User: The target is an ATPase from an unclassified Erysipelothrix.

Target sequence: MTPKGIESIISSLQHDAQTEFNAQIETAHQKGEERYHEMIAETQNRIKNIEKNQKEECRHVYQRNVKRYQNEAQKSIDDLKHSFVSEVLSEALNNLQTMDDAMFVELLKNVLKRENGSQKPRIIVDKSRYEAALAALGTEYQVIQDEEMSSGFILNFKDYDIDYEFSHLFQYNKESFTKLALLHLFEESL

Starting nanobody binder, numbered sequentially: EVQLQASGGGLVQAGGSLRLSCAASGSTNNITQMAWYRQSPGKERELVAKSAGGRTEYADSVKGRFTISNDAAKNTVDLQMNSLKPEDTAVYYCNAKVNYYPGGLIPIKYVWGQGTQVTVSS

Predicted starting complex, target first:
């Protein structure tokens, strides 16, 4: 090998080493850029997913609150309707309890006629009506007062009783009276 | 219309058992409640037990001793009385609460069976 031949070999090796070093640096830069863009893309996807989930949660909260307010409003309307019906039924019961004796006796006579049976009942009346019922019906019927009865009458037959105590009539028929009153006062469907 | 026939009364020693039966006939579909009442001499008729829609209720004096039961196939309601005491001596009456629609006002109708004597000797 000549000295010039050795120098040529050394120069070629130095060039190859420099070329390889530059290639490694360029590869590292490209990988760094790729990782940077991957991190940005991943962060953007996370933000997009957070925004989507937050929008969906807001929609659910809104829909839930609207439904709640609608249900509360409907409940308030229903409560007012039932309160008004309750007042009307209470007034009707009070009118039955406070009718004059002539009307009470006429009601009692109409019920007796409608019961139209082979036997005559004993007539059990509240204390406030006893004298009027006895005077009107005592020659034909046995009239008995019941001091524990609030208002109305009971027809006592041999094998059955028919209870026309006015508070019992309203309590027993409360659902039917409420349904009819709601229909007539507020035009609701049956 | 509904008619009730009570049976099964009699004489029994204290601590004994007796079973009363009430047979319903007629328009039995109109019955909403069956009950047993009793009446001791000089006392008012009192509720012993009642049955409505699968629910039962008992007087405090008979809880744990008496059982009311319904047999829909026979249209009967029975009162099983165990651990009988002299205080249980009374006339026992079957009673039915019946739907009744005479027109106009809608009253409550209570139908009574004939009494059956139960006597508990000491």
């Amino acid at each position: 090998m000549t000295p010039k031949g050795i120098e040529s070999i050394i120069s070629s090796l130095q060039h190859d080493a420099q070329t390889e070093f530059n290639a490694q640096i360029e590869t590292a830069h490209q990988k760094g850029e790729e990782r940077y863009h991957e991190m940005i893309a991943e962060t953007q996807n996370r933000i997009k997913n957070i925004e989507k989930n937050q929008k969906e949660e807001c929609r659910h909260v809104y829909q839930r609150n609207v439904k709640r307010y609608q249900n509360e409003a409907q409940k308030s309307i229903d409560d007012l309707k039932h309160s008004f019906v309750s007042e009307v039924l209470s007034e009707a019961l009070n009118n039955l309890q406070t009718m004059d004796d002539a009307m009470f006796v006429e009601l009692l006579k109409n019920v007796l006629k409608r019961e139209n049976g082979s036997q005559k009942p004993r007539i059990i009346v509240d204390k406030s009506r006893y004298e009027a019922a006895l005077a009107a019906l005592g020659t034909e019927y046995q009239v008995i007062q019941d001091e524990e009865m609030s208002s109305g009458f009971i027809l006592n037959f041999k094998d059955y009783d028919i209870d026309y105590e006015f508070s019992h009539l309203f309590q027993y028929n409360k659902e039917s009276f409420t349904k009819l009153a709601l229909l007539h006062l507020f035009e609701e469907s049956l | 219309e509904v008619q009730l026939q009570a049976s099964g009364g009699g004489l029994v020693q204290a601590g004994g058992s007796l079973r009363l039966s009430c047979a319903a006939s007629g328009s039995t579909n109109n019955i909403t409640q069956m009950a047993w009442y009793r009446q001791s001499p000089g006392k008012e008729r009192e509720l012993v037990a009642k049955s409505a829609g699968g629910r039962t209720e008992y007087a405090d004096s008979v809880k744990g001793r008496f059982t009311i039961s319904n047999d829909a196939a026979k249209n009967t309601v029975d009162l099983q009385m165990n651990s009988l005491k002299p205080e249980d001596t009374a006339v026992y009456y079957c009673n039915a609460k019946v739907n009744y629609y005479p027109g106009g006002l809608i009253p409550i109708k209570y139908v009574w069976g004939q009494g059956t004597q139960v006597t508990v000797s000491s």

Expert: All structures and binding outcomes here are computer predictions, not measurements.

User: The first trial changes the binder's tyrosine 101 to asparagine. What happens?

Expert: The substitution is predicted to strengthen binding, and it enters the template, the best design so far. Neither side chain at this CDR3 position keeps a steady hold on the target, so the contacts do not explain the gain.

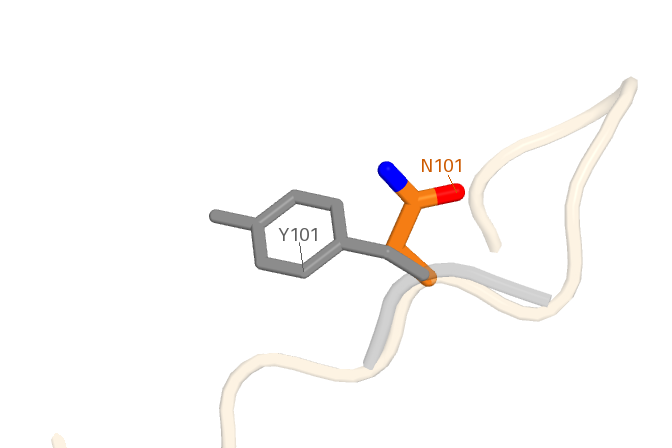
Tyrosine 101 to asparagine, with the old side chain gray and the new one orange; target residues, blue in close-ups, are too distant to appear. The close-ups each come from a single predicted structure, whose polar contacts are dashed; only those that persist from model to model count as bonds in the text.

User: What about tyrosine 100 to arginine with lysine 109 to valine, both in CDR3?

Expert: Together they are predicted to weaken binding greatly, so the template stays. Tyr100 hydrogen-bonds to the target's Glu115 and rests against it and Ile162, whereas Arg100 keeps only a salt bridge to Glu115. Val109 adds the target's Ile162 to the Tyr160 contact that lysine makes. Those exchanges look reasonable, but the binder's Lys97, Gly103 and Ile108 lose contacts with the target's Tyr172, Arg114 and His168, respectively. The loop may sit less well overall.

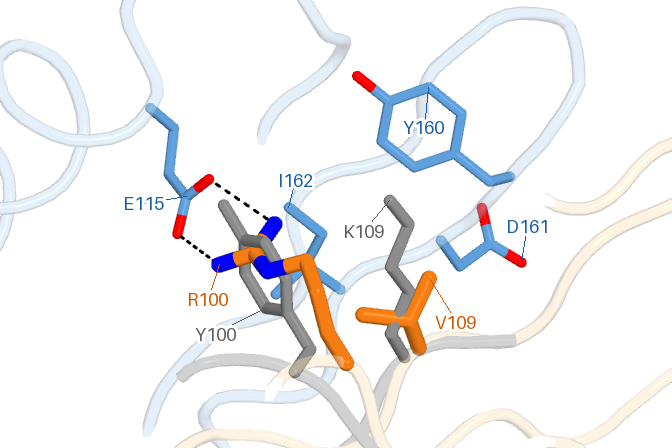
Tyrosine 100 to arginine and lysine 109 to valine, beside the target's Glu115, Tyr160 and Ile162.

User: Next come methionine 34 to tryptophan, proline 107 to isoleucine and lysine 109 to valine.

Expert: This set is predicted to strengthen binding and is carried forward whole. Position 34, in CDR1, has no steady target contact either way. Ile107 keeps proline's contact with the target's Tyr164 but loses Ile162, which Val109 now meets along with Tyr160. Valine plausibly suits that hydrophobic stretch of target strand, though no substitution can be credited alone.

Nearby, the binder's Leu105 settles against the target's helical Asn173 and Phe177, and Lys97 replaces Asn99 as hydrogen-bond partner to the target's Tyr172. The binder's Tyr100 loses its bond to Glu115 and its contact with Ile162.

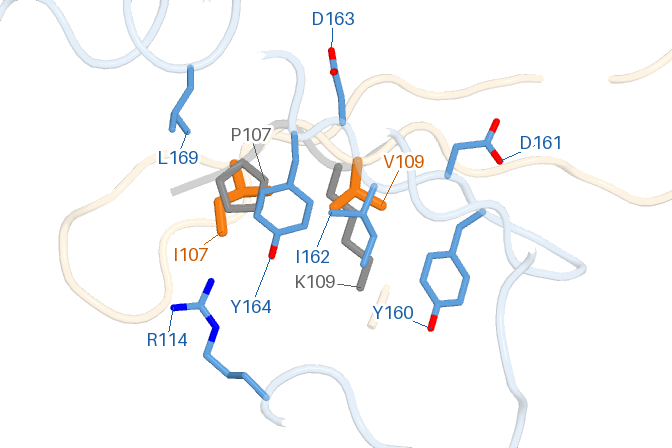
Proline 107 to isoleucine and lysine 109 to valine, near the target's Tyr160, Ile162 and Tyr164.

User: How does isoleucine 108 to valine fare?

Expert: Predicted binding is about the same, and the template keeps Ile108. Both residues pair their backbone with the target's Asp163 and lean on its Tyr172, so the extra carbon seems dispensable. The binder's Lys97 loses its hydrogen bond to Tyr172 at no evident cost.

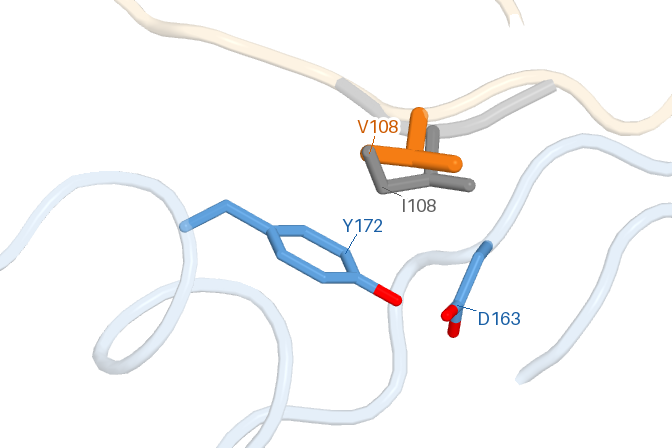
Isoleucine 108 to valine, with the target's Asp163 and Tyr172.

User: And isoleucine 107 to valine?

Expert: This is predicted to leave binding essentially unchanged, so Ile107 stays. Valine is also hydrophobic and branched next to the backbone, and it still reaches the target's Tyr164.

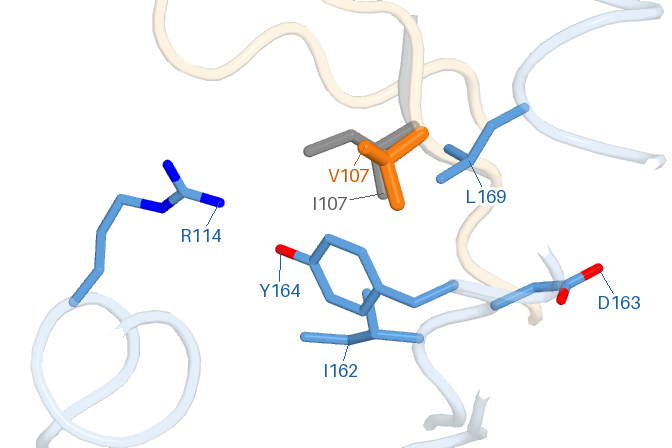
Isoleucine 107 to valine, among the target's Ile162, Tyr164 and Leu169.

User: Suppose we combine leucine 105 to lysine, isoleucine 108 to phenylalanine and tyrosine 110 to serine.

Expert: The combination is predicted to weaken binding sharply and is dropped. The nanobody adopts a different pose. Lys105 forms a salt bridge with the target's Glu115, leaving leucine's place against Asn173 and Phe177. Phe108 leaves the target's Tyr172 to lie against Asp163, and its backbone partner shifts from Asp163 to Asp161. Tyr110 holds that Asp161 pairing in the template, but Ser110 only grazes the target's Asp159. The new salt bridge apparently cannot make up for the displaced strand pairing and lost hydrophobic contacts.

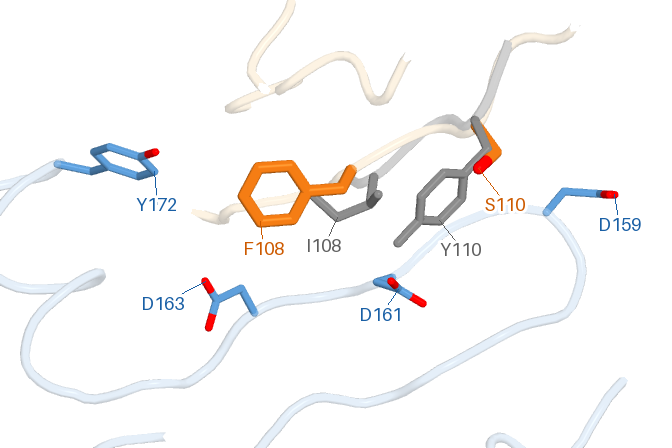
Isoleucine 108 to phenylalanine and tyrosine 110 to serine, with the old binder overlaid on the new pose near the target's Asp159, Asp161, Asp163 and Tyr172.

User: What of leucine 105 to phenylalanine with isoleucine 108 to phenylalanine?

Expert: The pair is predicted to weaken binding, and neither is kept. Phe105 retains the target's Asn173 and Phe177 and extends to Leu180, while Phe108 retains the Asp163 pairing and Tyr172 contact. The binder's Tyr100 regains its hydrogen bond to Glu115, and Lys97 loses its own to Tyr172. The contacts give no clear cause, though one or both rings may be too bulky against the target helix.

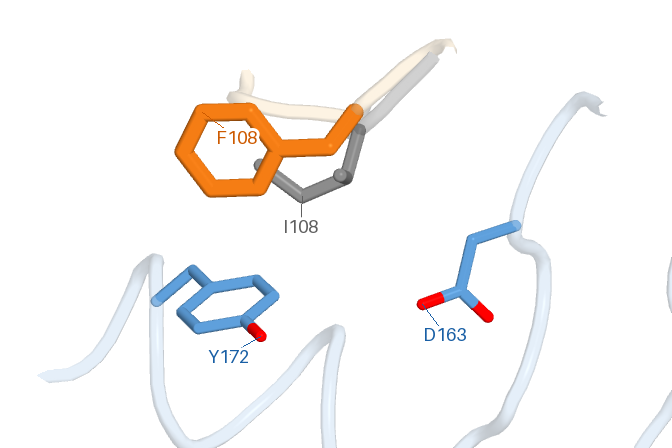
Isoleucine 108 to phenylalanine, beside the target's Asp163 and Tyr172.

User: Now take tyrosine 100 to arginine with proline 102 to aspartate.

Expert: These are predicted to strengthen binding, and both join the template. Tyr100 has no steady contact by this point, so arginine's salt bridge to the target's Glu115 sacrifices little, unlike in the second trial. Asp102 replaces a proline with no steady contact and puts a negative charge near Glu115, which would normally be unfavorable. The salt bridge may outweigh that, or removing proline may ease the loop; the trial cannot separate the two.

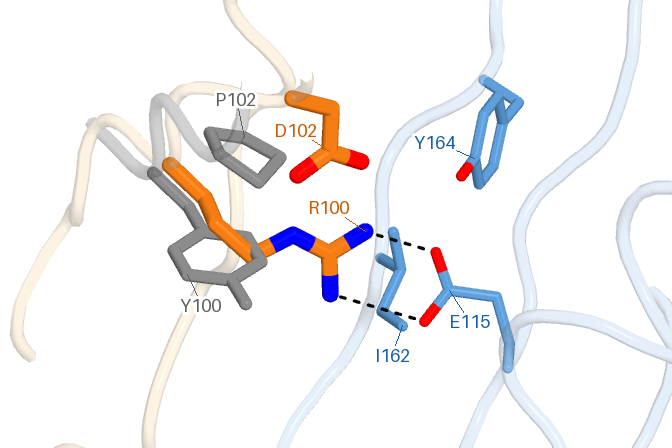
Tyrosine 100 to arginine and proline 102 to aspartate, near the target's Glu115, Ile162 and Tyr164.

User: What follows from glycine 104 to proline and tyrosine 110 to glycine?

Expert: They are predicted to weaken binding, leaving the template as it is. Pro104, like glycine, only brushes the target's Asn173 and Ser176, and Gly110 keeps the backbone bond to Asp161. However, the binder's Lys97 loses its hold on the target's Tyr172 entirely. Proline may constrain the turn awkwardly, or glycine may make the paired strand too flexible.

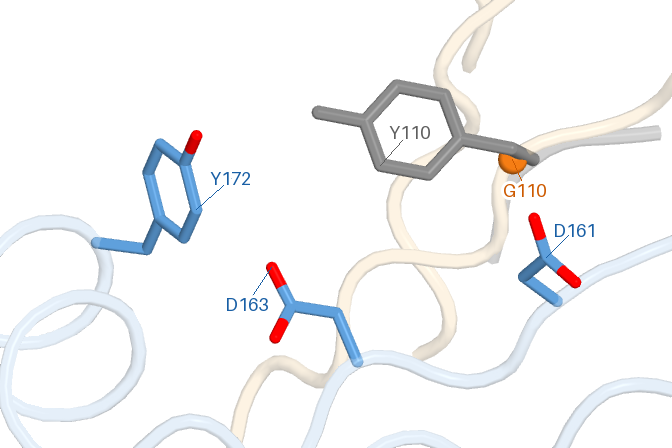
Tyrosine 110 to glycine, with the target's Asp161, Asp163 and Tyr172.

User: Consider arginine 100 to methionine, leucine 105 to serine and isoleucine 107 to leucine.

Expert: This trio is also predicted to weaken binding and is set aside. Uncharged Met100 loses the salt bridge to the target's Glu115, and little Ser105 hardly reaches Asn173 and Phe177. Leu107 adds the target's Ile162 to its Tyr164 contact, and the binder's Asp102 gains a salt bridge to Arg114. The losses at 100 and 105 probably outweigh those gains.

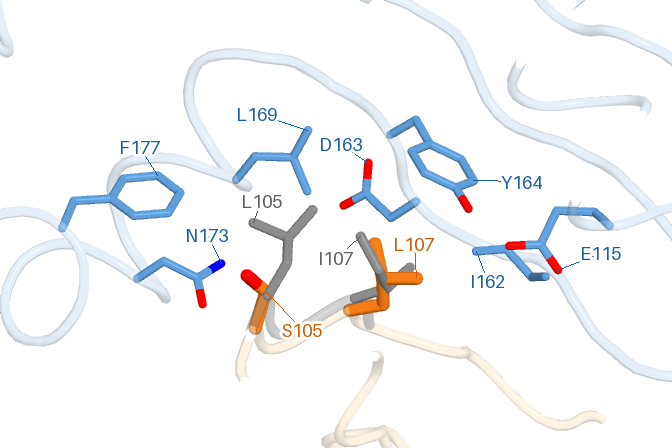
Isoleucine 107 to leucine and leucine 105 to serine, near the target's Ile162, Tyr164, Asn173 and Phe177.

User: What does valine 109 to lysine do alone?

Expert: Restoring the starting residue is predicted to weaken binding severely, so Val109 stays. Valine nestles against the target's Tyr160 and Ile162, while lysine merely skims Asp159 and Tyr160. Although the binder's Asp102 no longer sits near the like-charged Glu115, that brings no rescue. This isolates position 109 and suggests that a compact hydrophobic side chain matters greatly in this template, even though valine is not enough in the second trial.

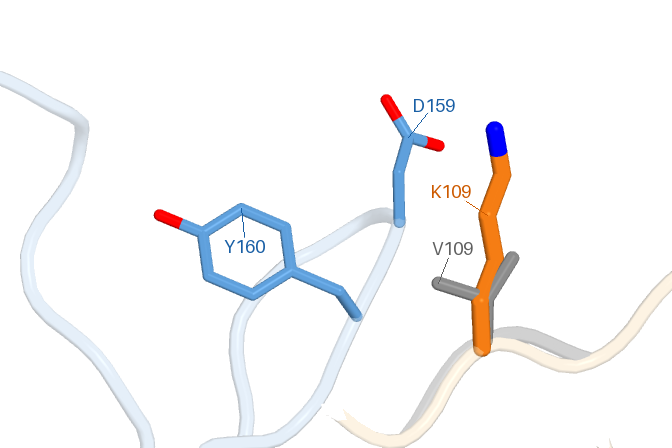
Valine 109 to lysine, with the old binder overlaid on the new pose beside the target's Asp159 and Tyr160.

User: And isoleucine 107 to tyrosine?

Expert: Tyrosine is predicted to weaken binding and is not adopted. It keeps the contact with the target's Tyr164, adds Ile162 and hydrogen-bonds to Glu115, while the binder's Asp102 forms a salt bridge with Arg114. These extra contacts do not explain the loss. Perhaps the ring fits less comfortably than a small branched side chain.

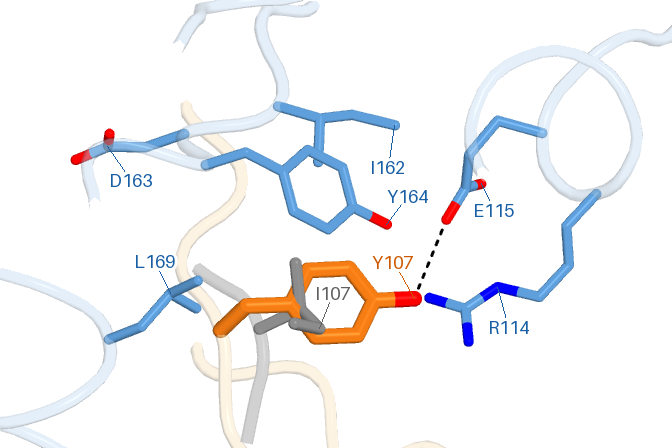
Isoleucine 107 to tyrosine, among the target's Arg114, Glu115, Ile162 and Tyr164.

User: How about arginine 100 to isoleucine, isoleucine 106 to valine and tyrosine 110 to tryptophan?

Expert: The three are predicted to weaken binding, and the template stands. Val106 and Trp110 preserve the backbone hydrogen bonds to the target's Asn173 and Asp161, respectively. Ile100 has no steady contact, so the salt bridge to Glu115 disappears. That is the most visible loss, though it is not isolated. The binder's Asp102 trades its closeness to Glu115 for a salt bridge with the target's Arg114, apparently without compensating.

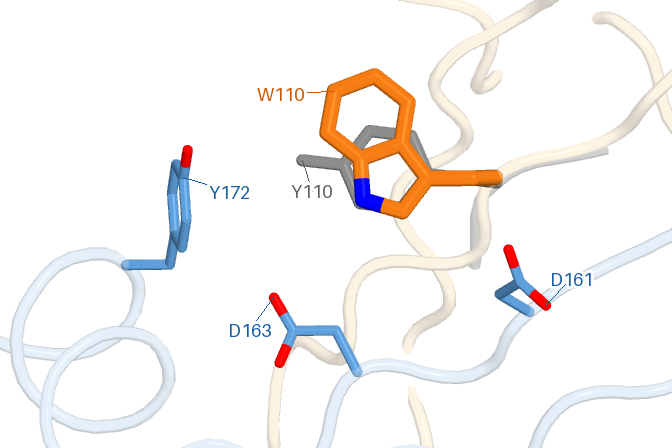
Tyrosine 110 to tryptophan, beside the target's Asp161, Asp163 and Tyr172.

User: Next are arginine 100 to tyrosine, isoleucine 107 to lysine and valine 111 to arginine.

Expert: They are predicted to weaken binding, so none carries forward. Tyr100 makes no steady contact, and Lys107 takes over the salt bridge to the target's Glu115 while still lying against Tyr164. Arg111 rests on the target's Tyr160, where valine only brushes it and Asp159. Supplying the positive charge from position 107 may be a poor exchange for a hydrophobic residue there.

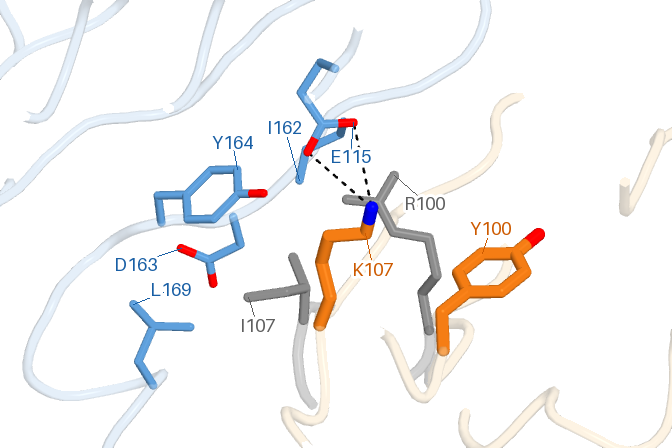
Isoleucine 107 to lysine and arginine 100 to tyrosine, near the target's Glu115, Ile162 and Tyr164.

User: What about isoleucine 107 to methionine, valine 109 to glycine and tyrosine 110 to arginine?

Expert: This set is predicted to weaken binding greatly and is discarded. Met107 adds the target's Leu169 to Tyr164, Arg110 keeps the Asp161 pairing and gains a salt bridge to Asp163, and the binder's Val111 meets Tyr160. But Gly109 has no side chain to cover the target's Tyr160 and Ile162. The binder's Lys97 also stops leaning on Tyr172, and framework Trp112 loses its packing against Asp159 and hydrogen bond to Asp161. Losing Val109 is a likely contributor, given the lysine result.

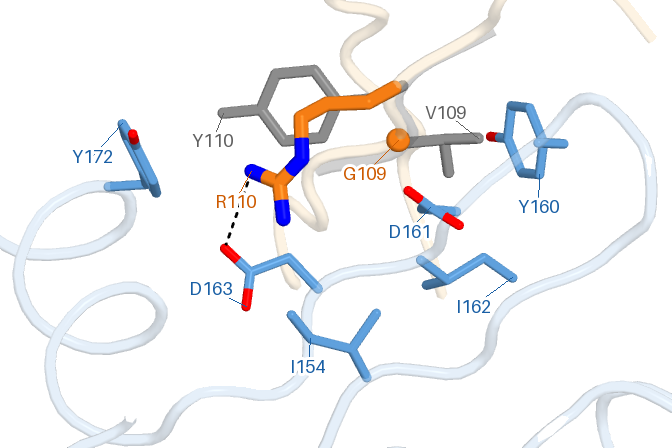
Valine 109 to glycine and tyrosine 110 to arginine, along the target's Tyr160, Asp161, Ile162 and Asp163.

User: How does isoleucine 107 to valine fare in the current template?

Expert: Again it is predicted to make no real difference to binding, and Ile107 remains. Either residue contacts the target's Tyr164, so the tolerance holds with Arg100 and Asp102 present.

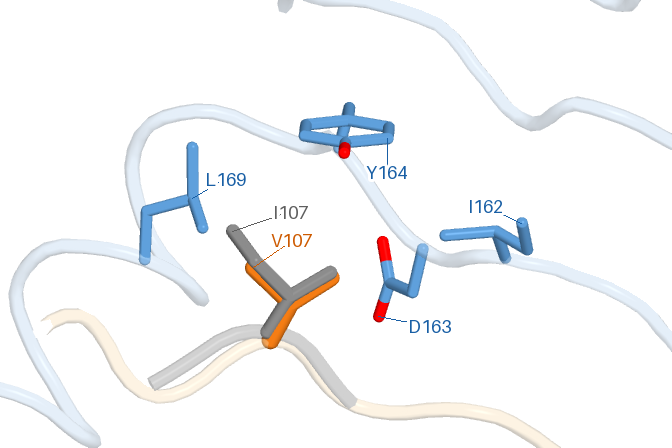
Isoleucine 107 to valine, beside the target's Ile162, Tyr164 and Leu169.

User: Which design is best overall, and what does this target want?

Expert: The template from the eighth trial is best, carrying Trp34, Arg100, Asn101, Asp102, Ile107 and Val109. It is predicted to bind far more strongly than the starting nanobody, with a confidently modelled interface.

Final sequence: EVQLQASGGGLVQAGGSLRLSCAASGSTNNITQWAWYRQSPGKERELVAKSAGGRTEYADSVKGRFTISNDAAKNTVDLQMNSLKPEDTAVYYCNAKVNRNDGGLIIIVYVWGQGTQVTVSS

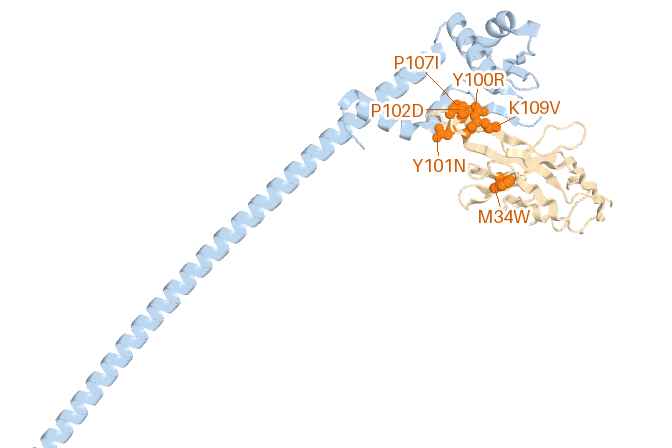
The final complex, with the target pale blue, the binder pale orange and side chains that differ from the start as orange spheres.

The predictions favor a binder strand running alongside the target's, with the backbones of Ile108, Tyr110 and Trp112 bonded to the target's Asp163, Asp161 and Asp159. The clearest side-chain preference is for valine at binder position 109, against the target's Tyr160 and Ile162. Isoleucine or valine suits both 107, against the target's Tyr164, and 108, against its Tyr172.

Along the target helix, the favored design places Leu105 against Asn173 and Phe177, the Ile106 backbone at Asn173, and Lys97 on Tyr172. Arg100 supplies a positive charge for the target's Glu115, though support for it and Leu105 comes only from combined substitutions.

The predictions argue against lysine at binder position 109 and tyrosine at 107. Less directly, they discourage glycine at 109 or 110, phenylalanine at 108, polar residues at 105 and any shift in the strand pairing. Added salt bridges do not appear to repay the loss of snug hydrophobic contacts.